A patch that combines exposed carboxylates with greasy side chains poses an awkward problem: a binder has to cover the nonpolar parts without stripping water from charges it cannot pair. The patch here is on the ribosomal processing cysteine protease Prp from Lactobacillales, and the binder is a nanobody. All structures and binding outcomes below are computed predictions, not assay results.

Target sequence: MIKVQFKENQDKHFVSMEISGHAMAGDYGEDVVCAGVSALSIALVNNLERMAGIQALVESDPEAGYLYVELPRELTAEQRALVDILFEQCQLALKEDIASNYPDYVQYVQG

Starting nanobody: QVQLVESGGGLVQAGGSLRLSCAASGFTSDNYGTHWYRQAPGKEREWVAAIFILRGSTHYADSVKGRFTISRDNAKNTVYLQMNSLKPEDTAVYYCNVKTQRRLRVTEEYWGQGTQVTVSA

Here is the predicted structure of the unmutated complex.
Amino acid sequence: MIKVQFKENQDKHFVSMEISGHAMAGDYGEDVVCAGVSALSIALVNNLERMAGIQALVESDPEAGYLYVELPRELTAEQRALVDILFEQCQLALKEDIASNYPDYVQYVQG
Amino acid sequence: QVQLVESGGGLVQAGGSLRLSCAASGFTSDNYGTHWYRQAPGKEREWVAAIFILRGSTHYADSVKGRFTISRDNAKNTVYLQMNSLKPEDTAVYYCNVKTQRRLRVTEEYWGQGTQVTVSA
């Protein structure tokens, strides 16, 4: 069971994303669901750098099926605006398009 | 030079417990994970558990979940694997492994020499 969790601060800004389970195994020919979770989560990490110019704190291990992404505490207003969009896009895709349609494989955990 | 030294292996009856240790020296990275792997004769090496330095988060293979606990003593630079409710299927050489990371990539990887765990029926 893949578990996906997003955390927000008290101002309702995203702080972190955590994925656990087998989504990060790296095996070819795995379920489409595992591939989708991996693509969305990897893209989030990379697009934070490409588009918002920030390096998140990242812990990951494909064998543990683990990815943790945490935002820096200090962001400019422009960075915060971009990051909010990038995180929301990823959160909505994982919650509404994957976990909602594949509840036997992915659980969205309320943050 | 980075060195990983495992200890604590041995012979134990089914249902028993052992605690493995992995002492690290010569190691200075600030973003890494420490892993335990095991390999039984004639089988491929199998991942068992991991602990990550930044958050202290712990992760387990399904086959050991609820029976094994990984932990870290930062003062001694030592990682432990507490193995409870041992089964004959847990018999293997257990290896300590450290992977340093930069974002999504492993940058360096180190292995210990292994310690034998034998669980008799």

Numbering is sequential along each chain, with no antibody scheme. Initially, the binder's CDR2 lies against the target strands carrying L57 to D61 and Y66 to Y68. Its framework residues Y37 and W47 meet the target around E63 and A64, while CDR3 reaches the target helix bearing I42, V45 and N46. Each candidate is compared with the parent sequence, meaning the best design so far.

After H35N+R103I, the binder is predicted to hold the target far more loosely than the parent sequence does. In the parent, CDR1's H35 rests on target D61, while CDR3's R103 hydrogen-bonds to target N46 and the V45 backbone and forms a salt bridge with E49. Isoleucine cannot make those bonds, and asparagine lacks histidine's ring. The candidate has no reliable pose, though, and either mutation could be responsible.

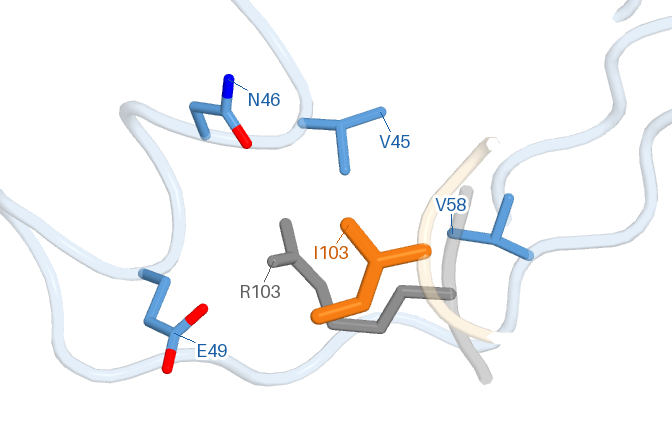
R103I near target V45, N46 and E49, with the old side chain gray, the new one orange and target residues blue. Dashes in these pictures mark polar contacts in a single prediction; the text goes by what most predictions agree on, which may be fewer bonds.

For F52Q+S57N+R103Y, predicted affinity stays level. Binder F52 lies on target E59, D61 and Y66; glutamine keeps the E59 contact and hydrogen-bonds to D61 and the S60 backbone. Binder N57 adds a bond to target E59, and Y103 swaps arginine's polar bonds for packing on target V45, E49, Q55 and V58. The exchanges may simply balance, but the salt bridge at 103 looks dispensable.

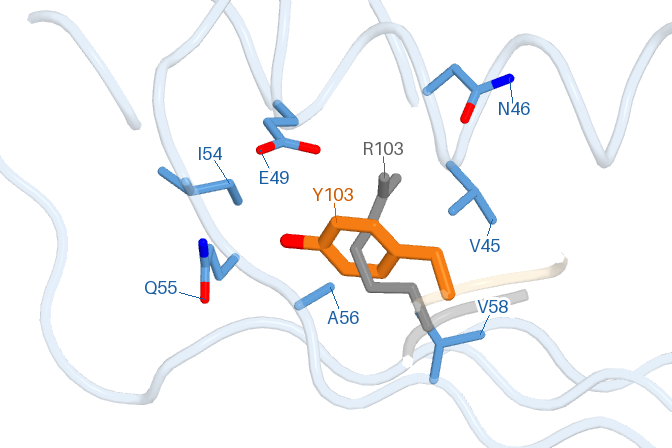
R103Y beside target V45, E49, Q55 and V58.

Swapped into the parent sequence, H59W impairs predicted binding. The CDR2 histidine sits against target A64 and Y66, and tryptophan keeps both contacts while also reaching S20. The contacts don't explain the loss, although the larger ring may fit less comfortably.

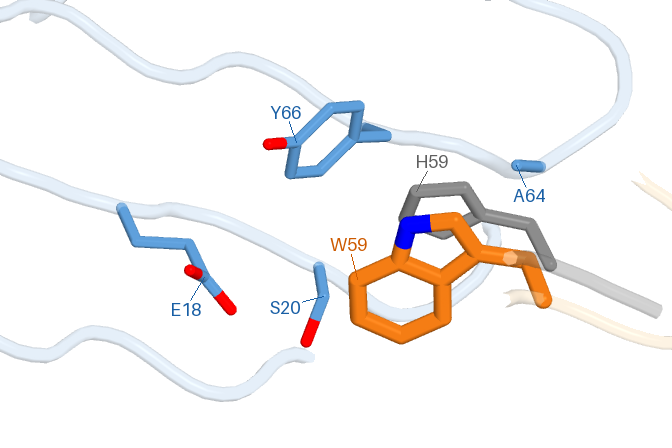
H59W with target S20, A64 and Y66.

After L104K, the modelled hold on the target is much looser, and no dependable pose emerges. The parent's CDR3 leucine nestles against I42 and V45 on the target helix. Lysine would put a charge against those hydrocarbons, and the cost of dehydrating it is the likely trouble.

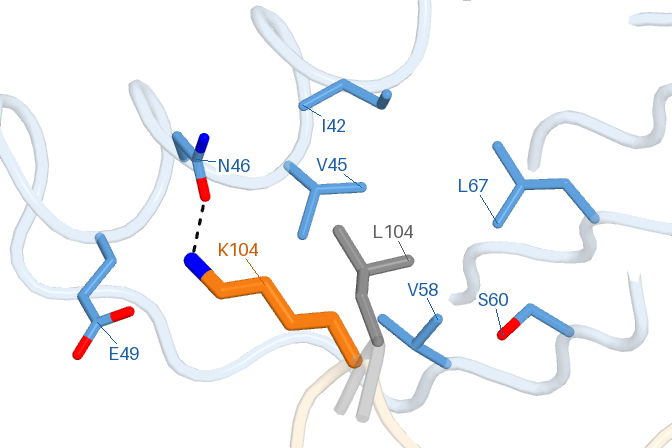
L104K facing target I42 and V45.

For I53R+R55K+R103H, computed affinity is about unchanged. Binder I53 only grazes target E59, whereas R53 bonds to it through the backbone. Binder K55 preserves arginine's salt bridge to target E18 and its packing on Y68, but drops the hydrogen bonds to E59 and Y66. Binder H103 hardly engages the target, while Q101 gains a bond to target S60. Again, arginine leaves 103 at no evident net cost.

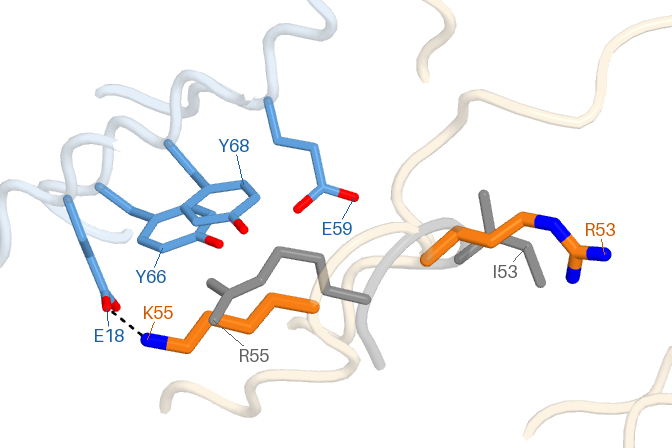
R55K and I53R near target E18, E59, Y66 and Y68.

Introducing I53S+L54I+R103Y+L104Y weakens predicted binding. The two CDR2 mutations leave their contacts much as they were, and binder Y103 hydrogen-bonds to target E49 and the V45 backbone. Binder Y104 still covers target I42 and V45, adding bonds to N46 and S60. These respectable contacts don't account for the decline, and none of the four mutations is isolated.

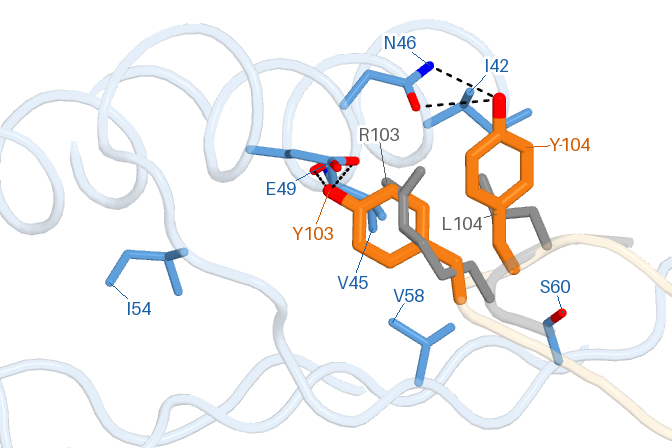
R103Y and L104Y with target I42, V45, N46, E49 and S60.

After A50S+F52W, the binder is expected to hold on more tightly, so this becomes the parent sequence. In CDR2, A50 merely brushes target D61, while serine hydrogen-bonds to it. Binder W52 donates another bond to D61 and lies across target E59, S60 and D61, giving up phenylalanine's contact with Y66. Nearby, binder S57 switches its bond from target Y66 to E59, H35 leaves D61, and L54 loses its backbone bond to E59. A hydroxyl and an indole NH plausibly compensate a covered carboxylate better than the original nonpolar pair, though the credit can't be divided.

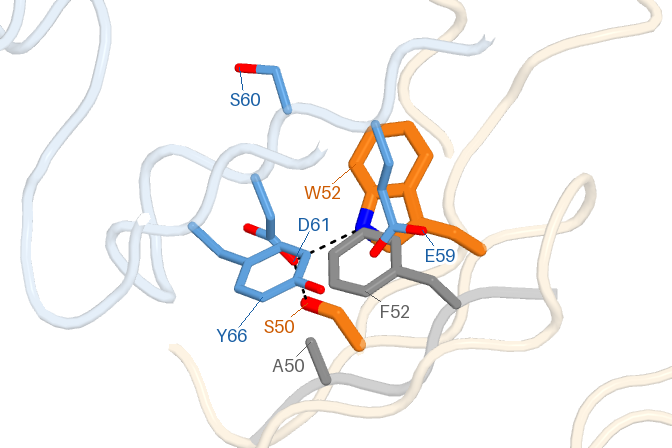
F52W and A50S around target E59, S60, D61 and Y66.

For R103A, predicted affinity stays level with the new parent. The arginine's salt bridge to target E49 disappears, and alanine just skims V45, Q55 and V58. Binder R55 and R102 pick up contacts with target Y68 and Q55, respectively. This single mutation suggests the bridge contributes little overall, as is common for exposed ion pairs. It also shifts suspicion for the H35N+R103I result toward H35N or isoleucine's particular shape.

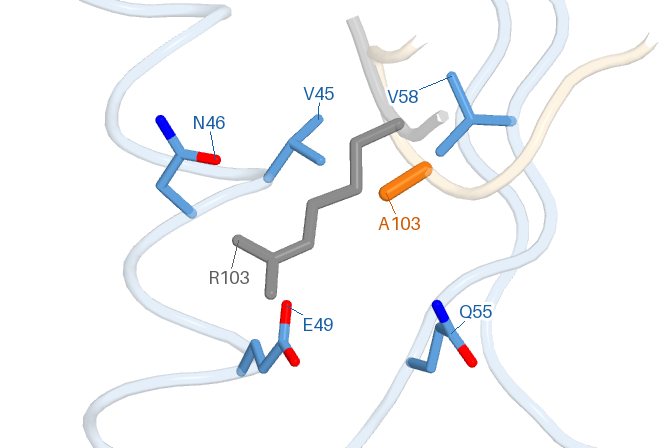
R103A near target V45, E49, Q55 and V58.

Placed in the parent sequence, K99R+L104Y reduces modelled binding. CDR3's K99 has no lasting target contact, and arginine makes only glancing ones with D61 and E63. Binder Y104 retains the packing on target I42 and V45 and adds a hydrogen bond to N46. Both candidates containing L104Y lose ground, hinting that this spot prefers an aliphatic side chain, although tyrosine never appears alone.

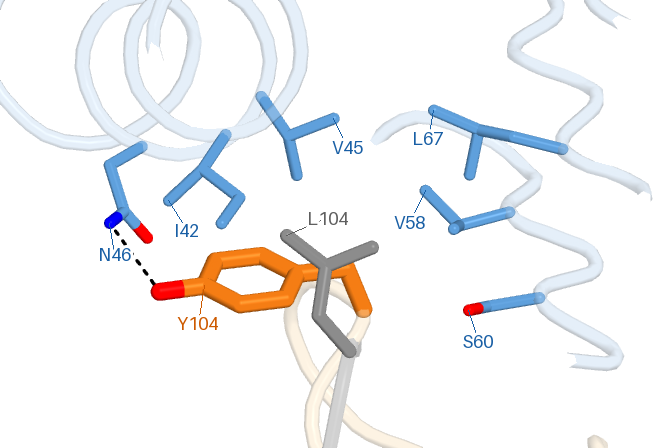
L104Y against target I42, V45 and N46.

After R55V, the predicted grip is looser. In the current parent, this CDR2 arginine stretches over target L57 and Y68 and hydrogen-bonds to Y66. Valine touches target E59 and Y68 but loses the other two contacts. Reach and a positive, hydrogen-bonding tip probably matter on this acidic surface, which fits lysine being tolerated earlier.

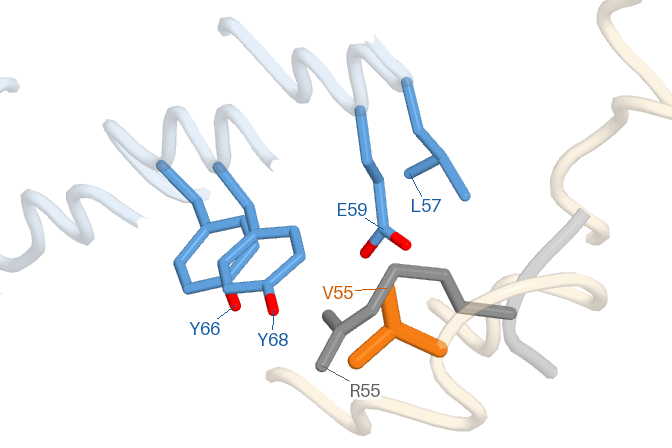
R55V among target L57, E59, Y66 and Y68.

For S50A+W52F+T100V+E108G, computed affinity falls. Neither binder position 100 nor 108 has a steady target contact, before or after. The reversions remove both side-chain hydrogen bonds from 50 and 52 to target D61. Several starting contacts return, while binder Y37 loses its bond to target E63 and S57 its bond to E59. The result supports the value of the donor pair, though the CDR3 mutations could contribute.

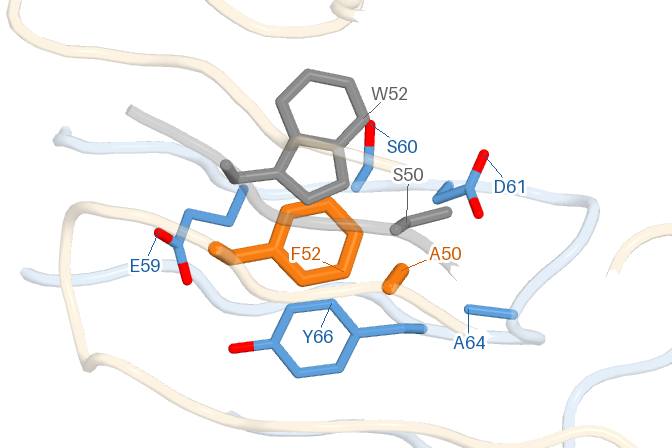
W52F and S50A near target E59, S60, D61 and Y66.

Swapped into the parent sequence, W52K+R55M+S57Y+H59K severely impairs predicted binding. This replaces the four CDR2 side chains that cover target L57, E59, D61, A64, Y66 and Y68. No trustworthy pose results, so I can only infer that lysines, even near acids, do not make up for the lost rings and hydrogen bonds.

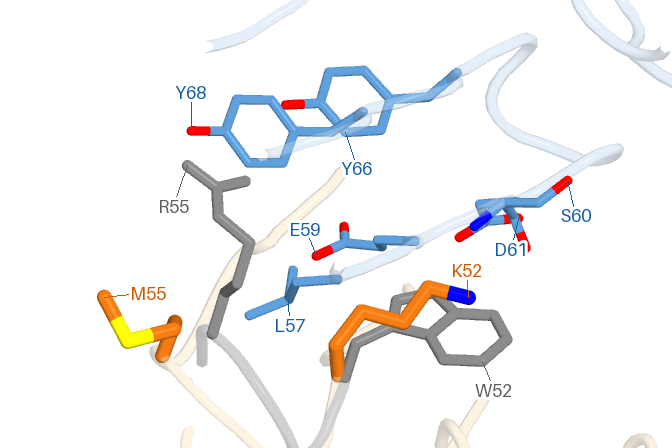
R55M and W52K, laid onto the earlier design's pose, near target L57, E59, D61 and Y68.

After R103G+T107G+E108A, the binder is predicted to hold on more tightly, and all three mutations carry forward. Binder G103 gives up the salt bridge to target E49 and hardly reaches Q55 and V58, while positions 107 and 108 make no stable contact in either form. Binder L54 gains packing on target Y68, but Q101 loses S60 and Y37 loses its packing on E63. The contacts leave the gain unexplained. The glycines may let CDR3 settle more easily, or removing a glutamate may ease repulsion from the acidic target.

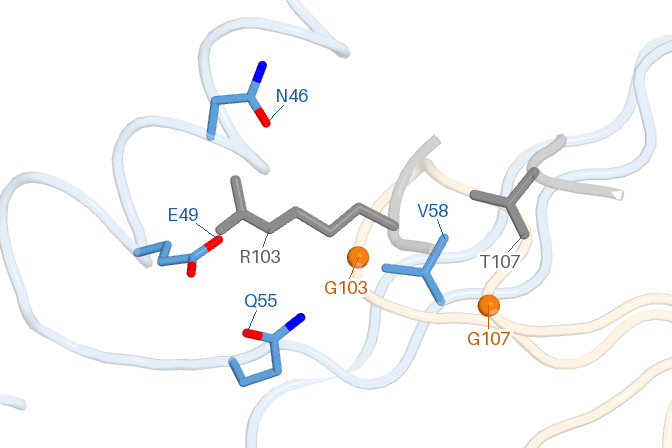
R103G and T107G, with target N46, E49, Q55 and V58.

For L54I, predicted affinity rises, giving a new parent sequence. The CDR2 leucine touches target L57, E59 and Y68, whereas isoleucine keeps only L57. Its neighbor R55 trades a salt bridge with target E18 for one with E59, losing its backbone bond there. Binder Q101 regains its bond to the target's S60 backbone, and Y37 packs on E63 again. The branched side chain may help by repositioning the loop. L54I also appeared in an earlier, weaker candidate, where its companions or the different parent may have masked the benefit.

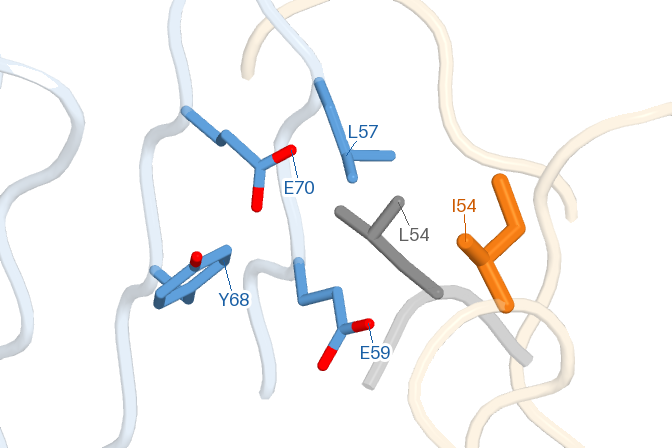
L54I beside target L57, E59 and Y68.

Added to the parent sequence, S29D+D30S+G33S+L104I boosts modelled binding and is kept. The three CDR1 positions have no persistent target contacts on either side of the change. Binder I104 holds target I42 and V45 as leucine does, and also reaches L67. A better fit to this nonpolar cluster is a reasonable explanation, but CDR1 could be helping indirectly.

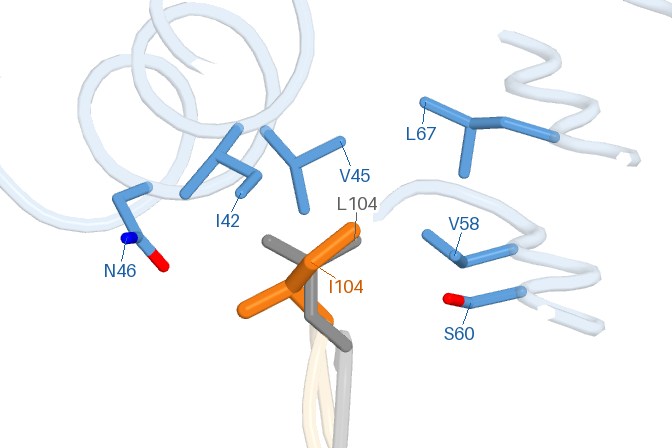
L104I with target I42, V45 and L67.

After S50A+W52F+T100I+I104L, the binder's predicted hold loosens. Binder positions 50 and 52 again lose their hydrogen bonds to target D61, L104 falls short of target L67, and I100 stays off the interface like the threonine it replaces. Binder R55 and S57 lose their polar links to target E59, although I54 gains contact there and H35 returns to D61. This agrees with the earlier reversion without isolating any one mutation.

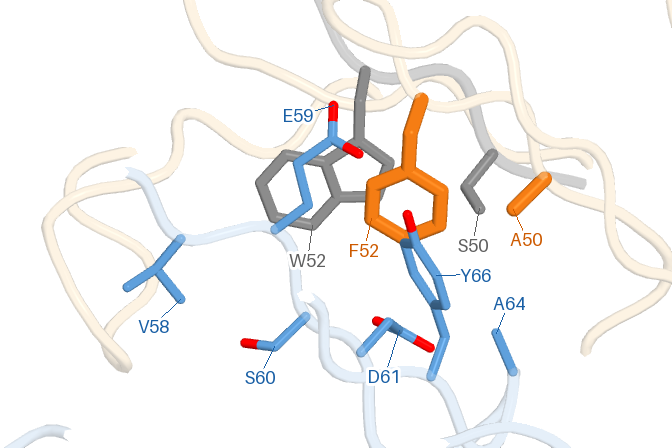
W52F and S50A around target E59, S60, D61 and Y66.

The best design overall carries S29D+D30S+G33S+A50S+F52W+L54I+R103G+L104I+T107G+E108A. It is predicted to bind far better than the starting nanobody, with a confidently modelled interface.

Final nanobody: QVQLVESGGGLVQAGGSLRLSCAASGFTDSNYSTHWYRQAPGKEREWVASIWIIRGSTHYADSVKGRFTISRDNAKNTVYLQMNSLKPEDTAVYYCNVKTQRGIRVGAEYWGQGTQVTVSA

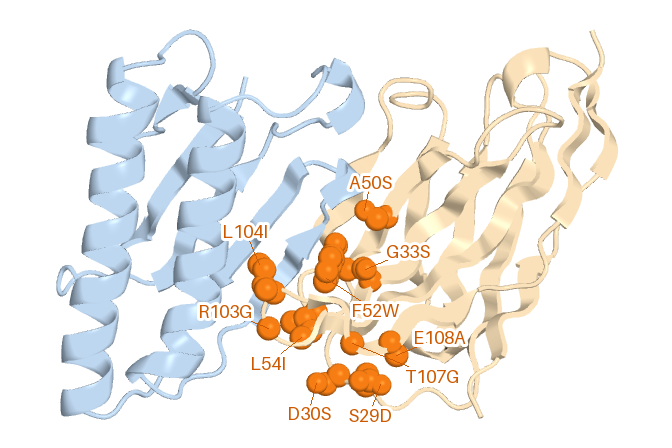
The final complex, with the target pale blue, the binder pale orange and side chains that differ from the start as orange spheres.

For this target, the predictions favor hydrogen-bond donors around D61, supplied by binder S50 and W52, with the tryptophan also covering the strand. They favor a long, positive side chain at binder 55, where arginine pairs with target E59 and spans L57 and Y68, alongside I54 on target L57 and S57 bonding to E59. Binder 104 does best as an aliphatic residue, with isoleucine meeting target I42, V45 and L67. Binder Y37, W47 and H59 cover target E63, A64 and Y66, while N31 and Q101 bond to the target backbone at V58 and S60; of these, only H59 was varied. Binder 103 can be tiny, since its salt bridge appears unnecessary. The predictions argue against lysine and probably tyrosine at 104, valine at 55, tryptophan at 59, and leaving target D61 under a purely nonpolar pair at 50 and 52.